Engineer: Which surface of the target does this binder cover? The target is a recombinase family protein from Roseococcus sp. SDR, and the design is a 67-residue minibinder.

Target: MDPSRLSAAPPRAAVYARTAMAHPRDGSIEEQVRICQARAEREGWVIAETLTDHGVSGSTVLRPGYQALMSAMRSGAVDVVLAERVDRLSRNPGHLAALHQAAESTGVRIITLSEGEVSEARLGLKGMVDALYLKELADKRRRGRV

Starting binder: MYKLESMERVGDYVVVRLRDENGRRTLSSVPIKRPGELFKQLVAMKLGSEEEIREKVRRFYEEAERQ

In silico complex, binder last:
Amino acid sequence: MDPSRLSAAPPRAAVYARTAMAHPRDGSIEEQVRICQARAEREGWVIAETLTDHGVSGSTVLRPGYQALMSAMRSGAVDVVLAERVDRLSRNPGHLAALHQAAESTGVRIITLSEGEVSEARLGLKGMVDALYLKELADKRRRGRV
Amino acid sequence: MYKLESMERVGDYVVVRLRDENGRRTLSSVPIKRPGELFKQLVAMKLGSEEEIREKVRRFYEEAERQ
Repeated sequence: MDPSRLSAAPPRAAVYARTAMAHPRDGSIEEQVRICQARAEREGWVIAETLTDHGVSGSTVLRPGYQALMSAMRSGAVDVVLAERVDRLSRNPGHLAALHQAAESTGVRIITLSEGEVSEARLGLKGMVDALYLKELADKRRRGRV
Repeated sequence: MYKLESMERVGDYVVVRLRDENGRRTLSSVPIKRPGELFKQLVAMKLGSEEEIREKVRRFYEEAERQ
């Protein structure tokens, strides 16, 4: 009935899930993946990759699943990143800003189920990191030139 | 149902690569210092009987020690 549906490939999604050690509020990896799968089905997105890090802190970027996520974004393998919450992706504001910048530069959308799309609101995190950096430089000039 | 493609050490992690029943790729990581968690994840992915998976984990760590 709709010819445009026959001519367009569906967006490709990467699902990212993470648990920390012994954290009561973390949903299981299986549950995080299941709800992301349900969202992809509702949107008509094809899941190309599922990337998980078990028992790993969200404060490091050295997580193999997270590194694979970054690689998939940079290589053009996916169009959408799905995660349960922003803190599944990272608990570090600077790393979130870098993630958002990578998504903007590659045209990838980052969508969380509980907090929505990571967008210009998350640019506030980058601006805050930049502001803290400038304050640190000003403090250093005051101390280091005396 | 998952099919195990590889299991290898990458730094402080064990990286497990799988395919699901639709051929889609899955990558999971577990800290190398947590063999019990690796065992649990392989069981949850139904990659064999518990006895088979215990032996697979044991052989993996024995091979890692020989390096």

Analyst: It covers an exposed strand and the patch beside it. The binder's third strand pairs with the target's strand through backbone hydrogen bonds, from binder Arg25, Leu27 and Ser29 to target Thr50, Thr52 and His54. Alongside, binder Tyr13, Val15, Leu27 and Ser29 gather around Pro64 in a target helix. All structures and binding outcomes here come from computed models of the complex, not from measurements.

Engineer: With the starting design as the reference, the first step is E37Q, in the binder's first helix. What happens?

Analyst: It is predicted to be harmless, with no gain, so the reference stays. Both Glu37 and Gln37 only graze target His54, which suggests that the charge matters little. A new hydrogen bond from binder Tyr13 to the backbone of target Leu62 brings no evident benefit.

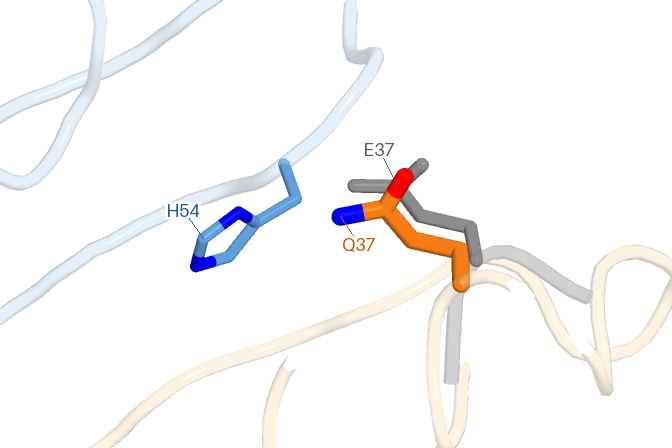
E37Q beside target His54, with the old side chain in gray, the new one in orange and the target in blue. Here and below, any dashes link polar atoms that lie close in one sampled model; the description keeps to bonds found in a majority of the models.

Engineer: What about Y13W, V15I, R25N and E37D together?

Analyst: That design is a far poorer predicted binder and is dropped. In the reference, Tyr13 and Val15 on the second strand rest against target Pro64, Tyr13 also meets target Val56, and Arg25 forms a salt bridge with target Glu49. The variant cannot be placed reliably, so its contacts are unknown. Larger side chains may crowd the proline, and asparagine lacks the charge for a salt bridge, but no single mutation can be blamed.

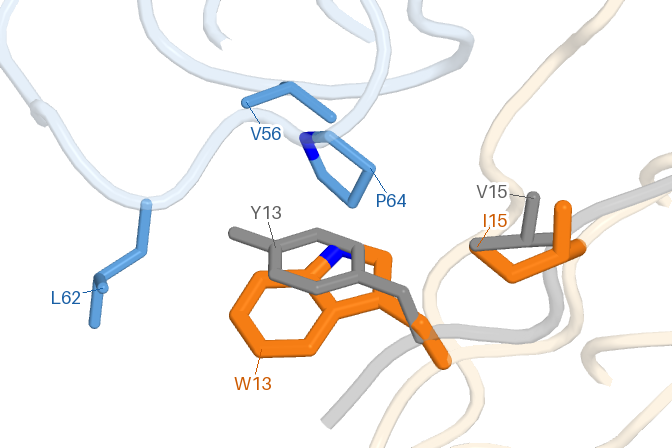
Y13W and V15I with target Val56, Leu62 and Pro64.

Engineer: And V30I, on the third strand?

Analyst: This gives a better predicted binder, which becomes the reference. Binder Val30 lies against target His54, and Ile30 keeps that partner. Isoleucine retains the branched shape that suits a strand and adds one carbon, so it may cover the histidine ring more fully.

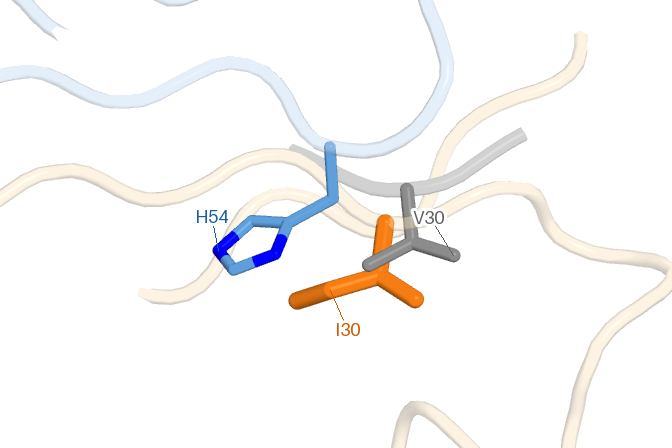
V30I with target His54.

Engineer: How does T26V fare, on the same strand?

Analyst: It is predicted to be neutral and is not kept. Binder Thr26 sits against target Thr50, whereas valine, with a methyl in place of the hydroxyl, only brushes it. Binder Leu27 gains a backbone hydrogen bond to target Thr52, while binder Arg25 loses one that the reference makes to target Ala48. These shifts may cancel out.

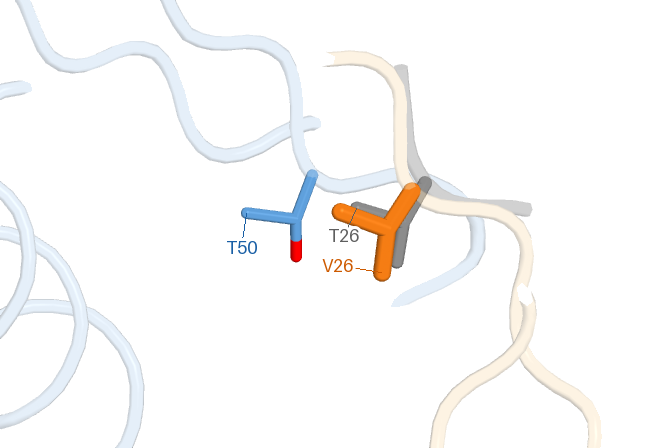
T26V with target Thr50.

Engineer: What does K3Y do, on the first strand?

Analyst: Predicted binding is essentially unchanged, and Lys3 stays in the binder. Neither lysine nor tyrosine makes a lasting contact with the target, which probably explains why trading a charge for a ring matters so little.

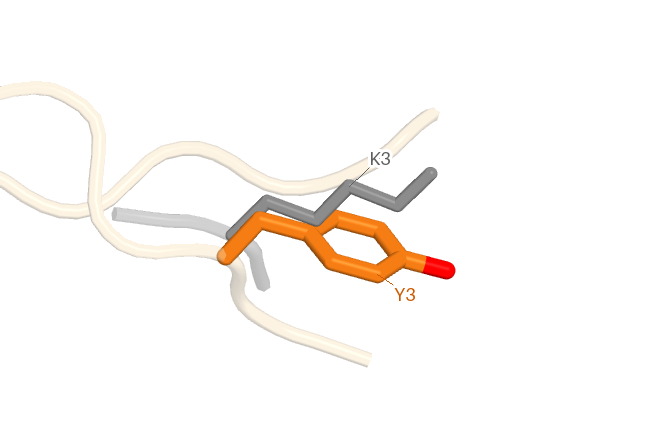
K3Y, with no target residue near enough to be drawn.

Engineer: What about A44K, in the first helix?

Analyst: The mutation is predicted to be helpful and is carried forward. Binder Ala44 has no stable target contact, but the longer lysine lies against Glu30 in a target helix and forms a salt bridge with it. Binder Arg34 loses its packing against target Met21, so the new charge pair appears to outweigh that loss.

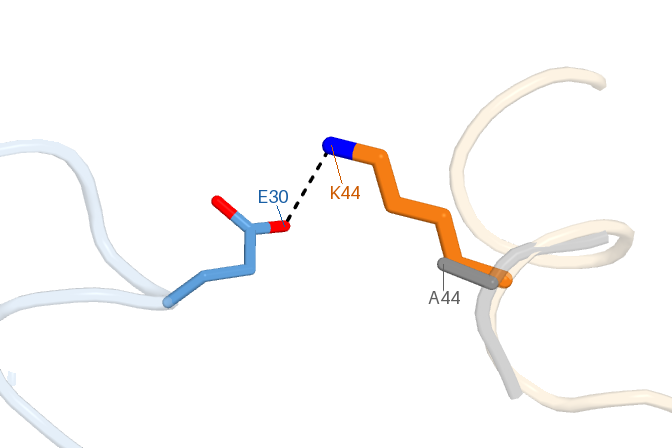
A44K with target Glu30.

Engineer: And Y13F, on the second strand?

Analyst: The result is a better predicted binder and the new reference. Like the tyrosine, binder Phe13 rests on target Val56 and Pro64. Only the hydroxyl is gone. A wholly nonpolar ring plausibly suits these nonpolar partners, although the contacts themselves do not explain the gain.

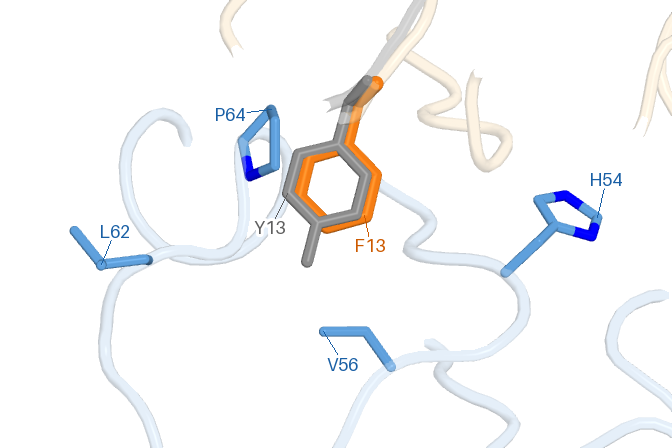
Y13F with target His54, Val56, Leu62 and Pro64.

Engineer: What comes of G23R, early in the third strand?

Analyst: It is predicted to be harmful, so the binder keeps Gly23. Either residue makes only glancing contact with target Ala48, leaving the loss unexplained at the interface. Glycine may permit a backbone shape that is harder for arginine to adopt.

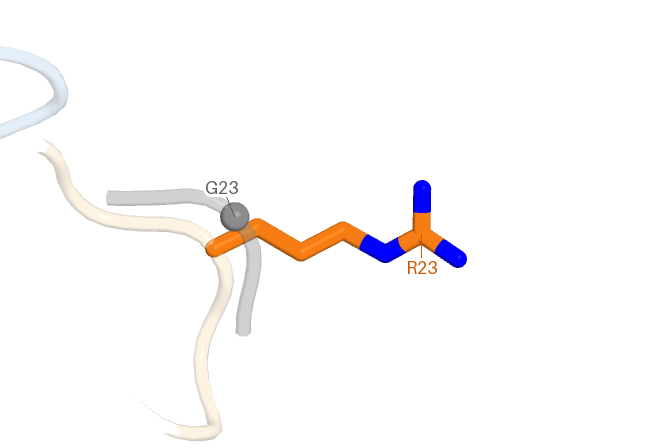
G23R, with no target residue near enough to be drawn.

Engineer: How about S28Q, in the middle of that strand?

Analyst: That makes a poorer predicted binder, and the reference stands. Binder Ser28 hydrogen-bonds to target Thr52, while glutamine merely skims target Thr52 and His54. Binder Leu27 gains a backbone hydrogen bond to Thr52 but loses its packing against target Pro64, as binder Thr26 does against target Thr50. Glutamine seems too long to reproduce serine's bond and may disturb its neighbours.

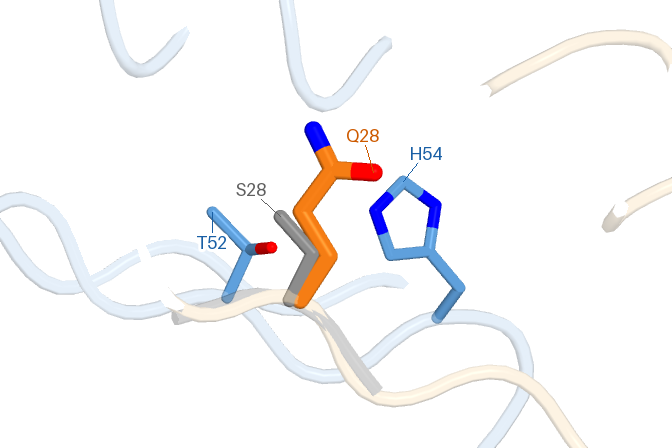
S28Q with target Thr52 and His54.

Engineer: And L27S, next door?

Analyst: This step is predicted to be very harmful and is discarded. Binder Ser27 keeps leucine's backbone hydrogen bonds to target Thr50 and Thr52, but the contact with target Pro64 disappears. Strand pairing alone therefore looks insufficient: the position seems to need a nonpolar side chain that reaches the proline.

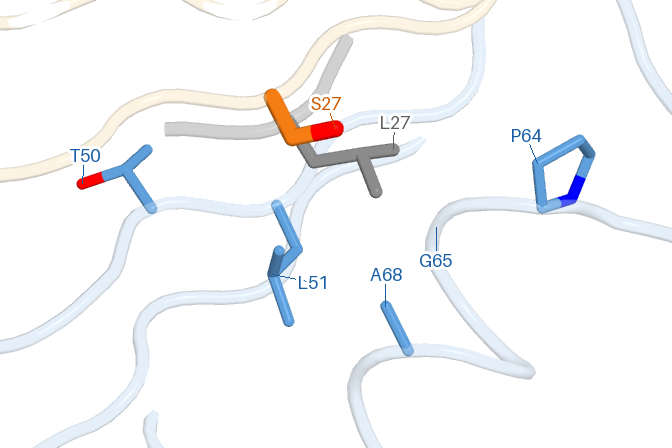
L27S with target Thr50, Leu51, Pro64, Gly65 and Ala68.

Engineer: What happens with F13L, G23F, L27F and E37D in one step?

Analyst: They yield a far poorer predicted binder, and none is kept. The model offers no trustworthy arrangement of the complex. Binder Phe13 and Leu27 both cover target Pro64 in the reference, so reshaping them could spoil the fit even though both remain hydrophobic. Losing the binder's flexible Gly23 or shortening its Glu37 could also contribute, and the effects cannot be separated.

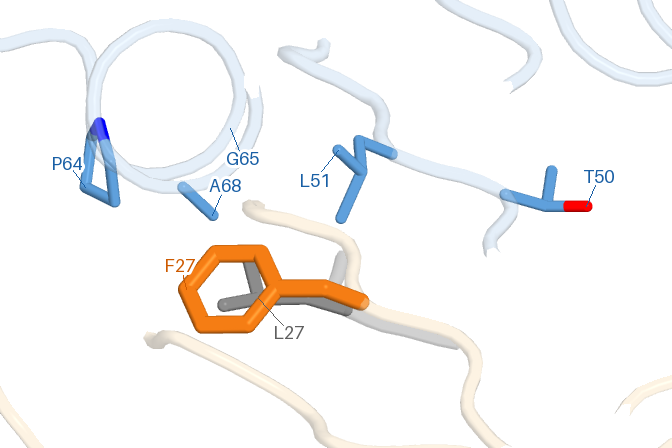
L27F with target Thr50, Leu51, Pro64, Gly65 and Ala68.

Engineer: What about R24W, on the third strand?

Analyst: It is predicted to be harmless but no improvement, so the reference is unchanged. By this stage, binder Arg24 only grazes target Ile47 and Ala48. Tryptophan lays its large ring against target Val46 and Ala48, yet extra nonpolar contact at this end of the strand apparently adds little.

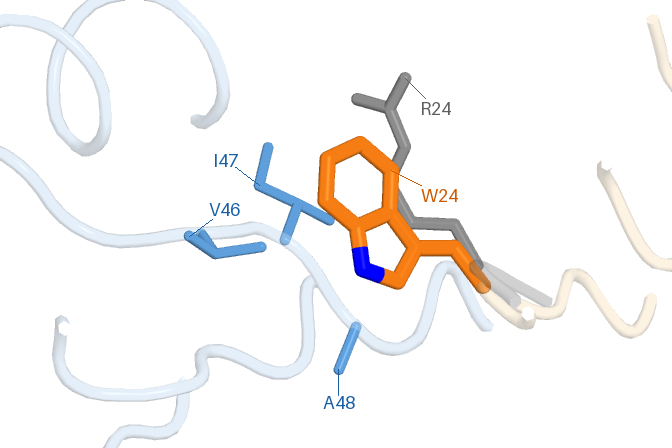
R24W with target Val46, Ile47 and Ala48.

Engineer: And the combination of R24N, T26S, K56R and A64V?

Analyst: It is a better predicted binder, and all four mutations enter the reference. Binder Asn24 settles against target Ala48, which arginine only brushes, while binder Ser26 touches target Thr50 more lightly than threonine does. Positions 56 and 64, in the binder's second helix, have no persistent target contact before or after. The contacts give no clear cause, and the credit belongs to the group.

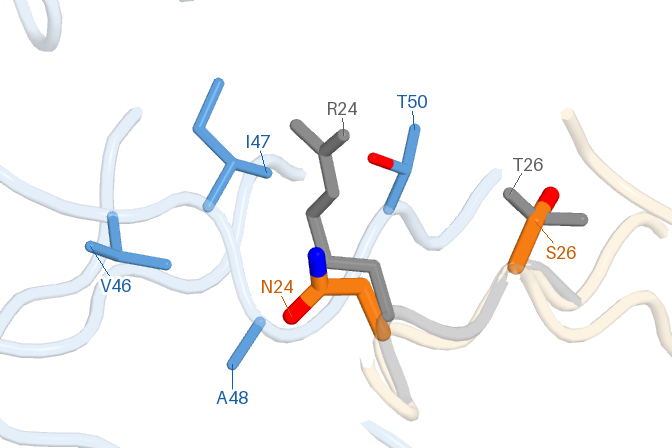
R24N and T26S with target Val46, Ile47, Ala48 and Thr50.

Engineer: How does R34K do, in the loop after the third strand?

Analyst: The swap is predicted to be neutral and is not adopted. Binder Lys34 rests against target Met21, which Arg34 hardly reaches in the reference. The positive charge is preserved, and the closer contact seems to count for little.

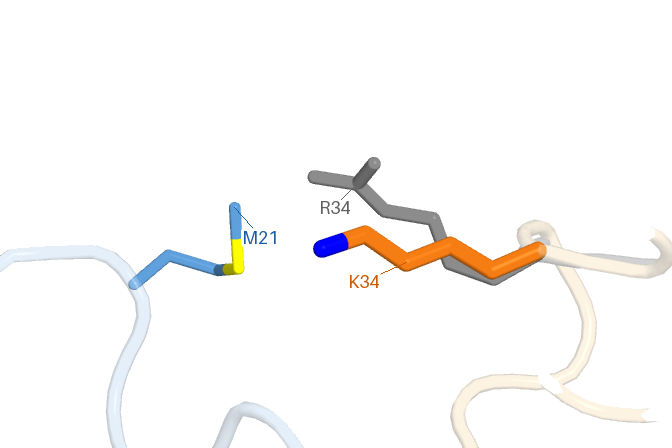
R34K with target Met21.

Engineer: What about N24L, back on the third strand?

Analyst: Leucine makes a poorer predicted binder, so Asn24 stays. The asparagine lies against target Ala48 alone, whereas leucine spreads over target Ile47, Ala48 and Glu49. Wider contact does not explain a loss. Placing a nonpolar group beside the charged Glu49 may be unfavorable, a cost that tryptophan, lying toward target Val46, may avoid.

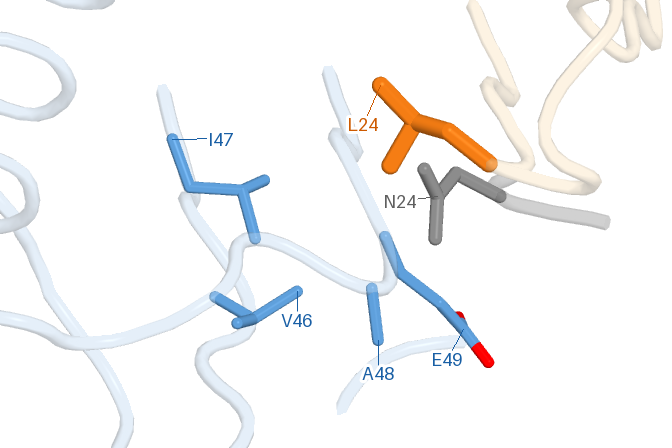
N24L with target Val46, Ile47, Ala48 and Glu49.

Engineer: And S29M, farther along the strand?

Analyst: It is predicted to be severely harmful and is rejected. Binder Ser29 pairs with the backbone of target Thr52 and His54, hydrogen-bonds to target Asp53 and nestles against target Pro64. With methionine, no dependable binding position emerges. The longer side chain lacks a hydroxyl and probably cannot fit this space without disrupting the paired strands.

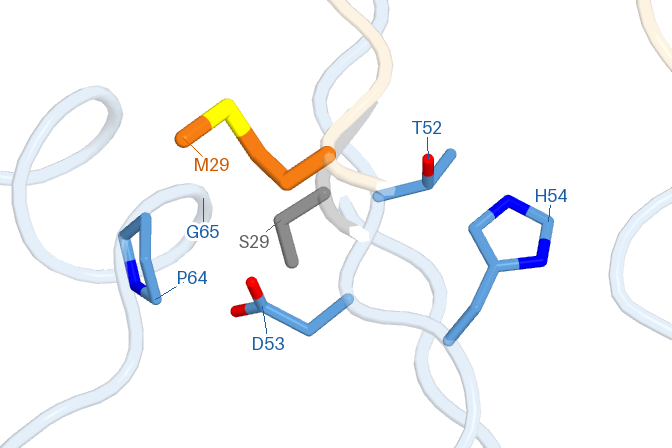
S29M with target Thr52, Asp53, His54, Pro64 and Gly65.

Engineer: Which design comes out best overall?

Analyst: The one carrying Y13F, R24N, T26S, V30I, A44K, K56R and A64V. It is a far better predicted binder than the start, and its interface is modelled with confidence.

Final binder: MYKLESMERVGDFVVVRLRDENGNRSLSSIPIKRPGELFKQLVKMKLGSEEEIRERVRRFYEEVERQ

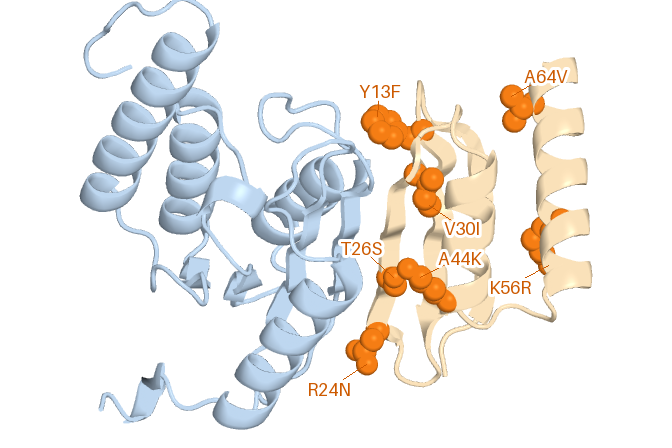
The final complex, with the target in pale blue, the binder in pale orange and the side chains that differ from the start as orange spheres.

Engineer: So what does this target want from a binder?

Analyst: The predictions favor a paired strand supported by nonpolar packing. The backbone of binder Arg25, Leu27 and Ser29 bonds to target Ala48, Thr50, Thr52 and His54. Binder Phe13, Val15 and Leu27 cover target Pro64, with phenylalanine preferred over tyrosine at 13. Small hydroxyl side chains suit binder positions 28 and 29, where they bond to target Thr52 and Asp53.

Around target His54, the models favor isoleucine over valine at binder position 30, with binder Pro31 adding packing and Gln41 a hydrogen bond. They also favor a lysine at binder position 44 that reaches target Glu30.

The changes to avoid, by these predictions, are long side chains at binder positions 28 and 29, a small polar residue at 27, arginine in place of Gly23, and leucine in place of Asn24. Added contact near target Val46 or Met21 brings no predicted gain, while the close fit along the strand and around target Pro64 appears to carry the interface.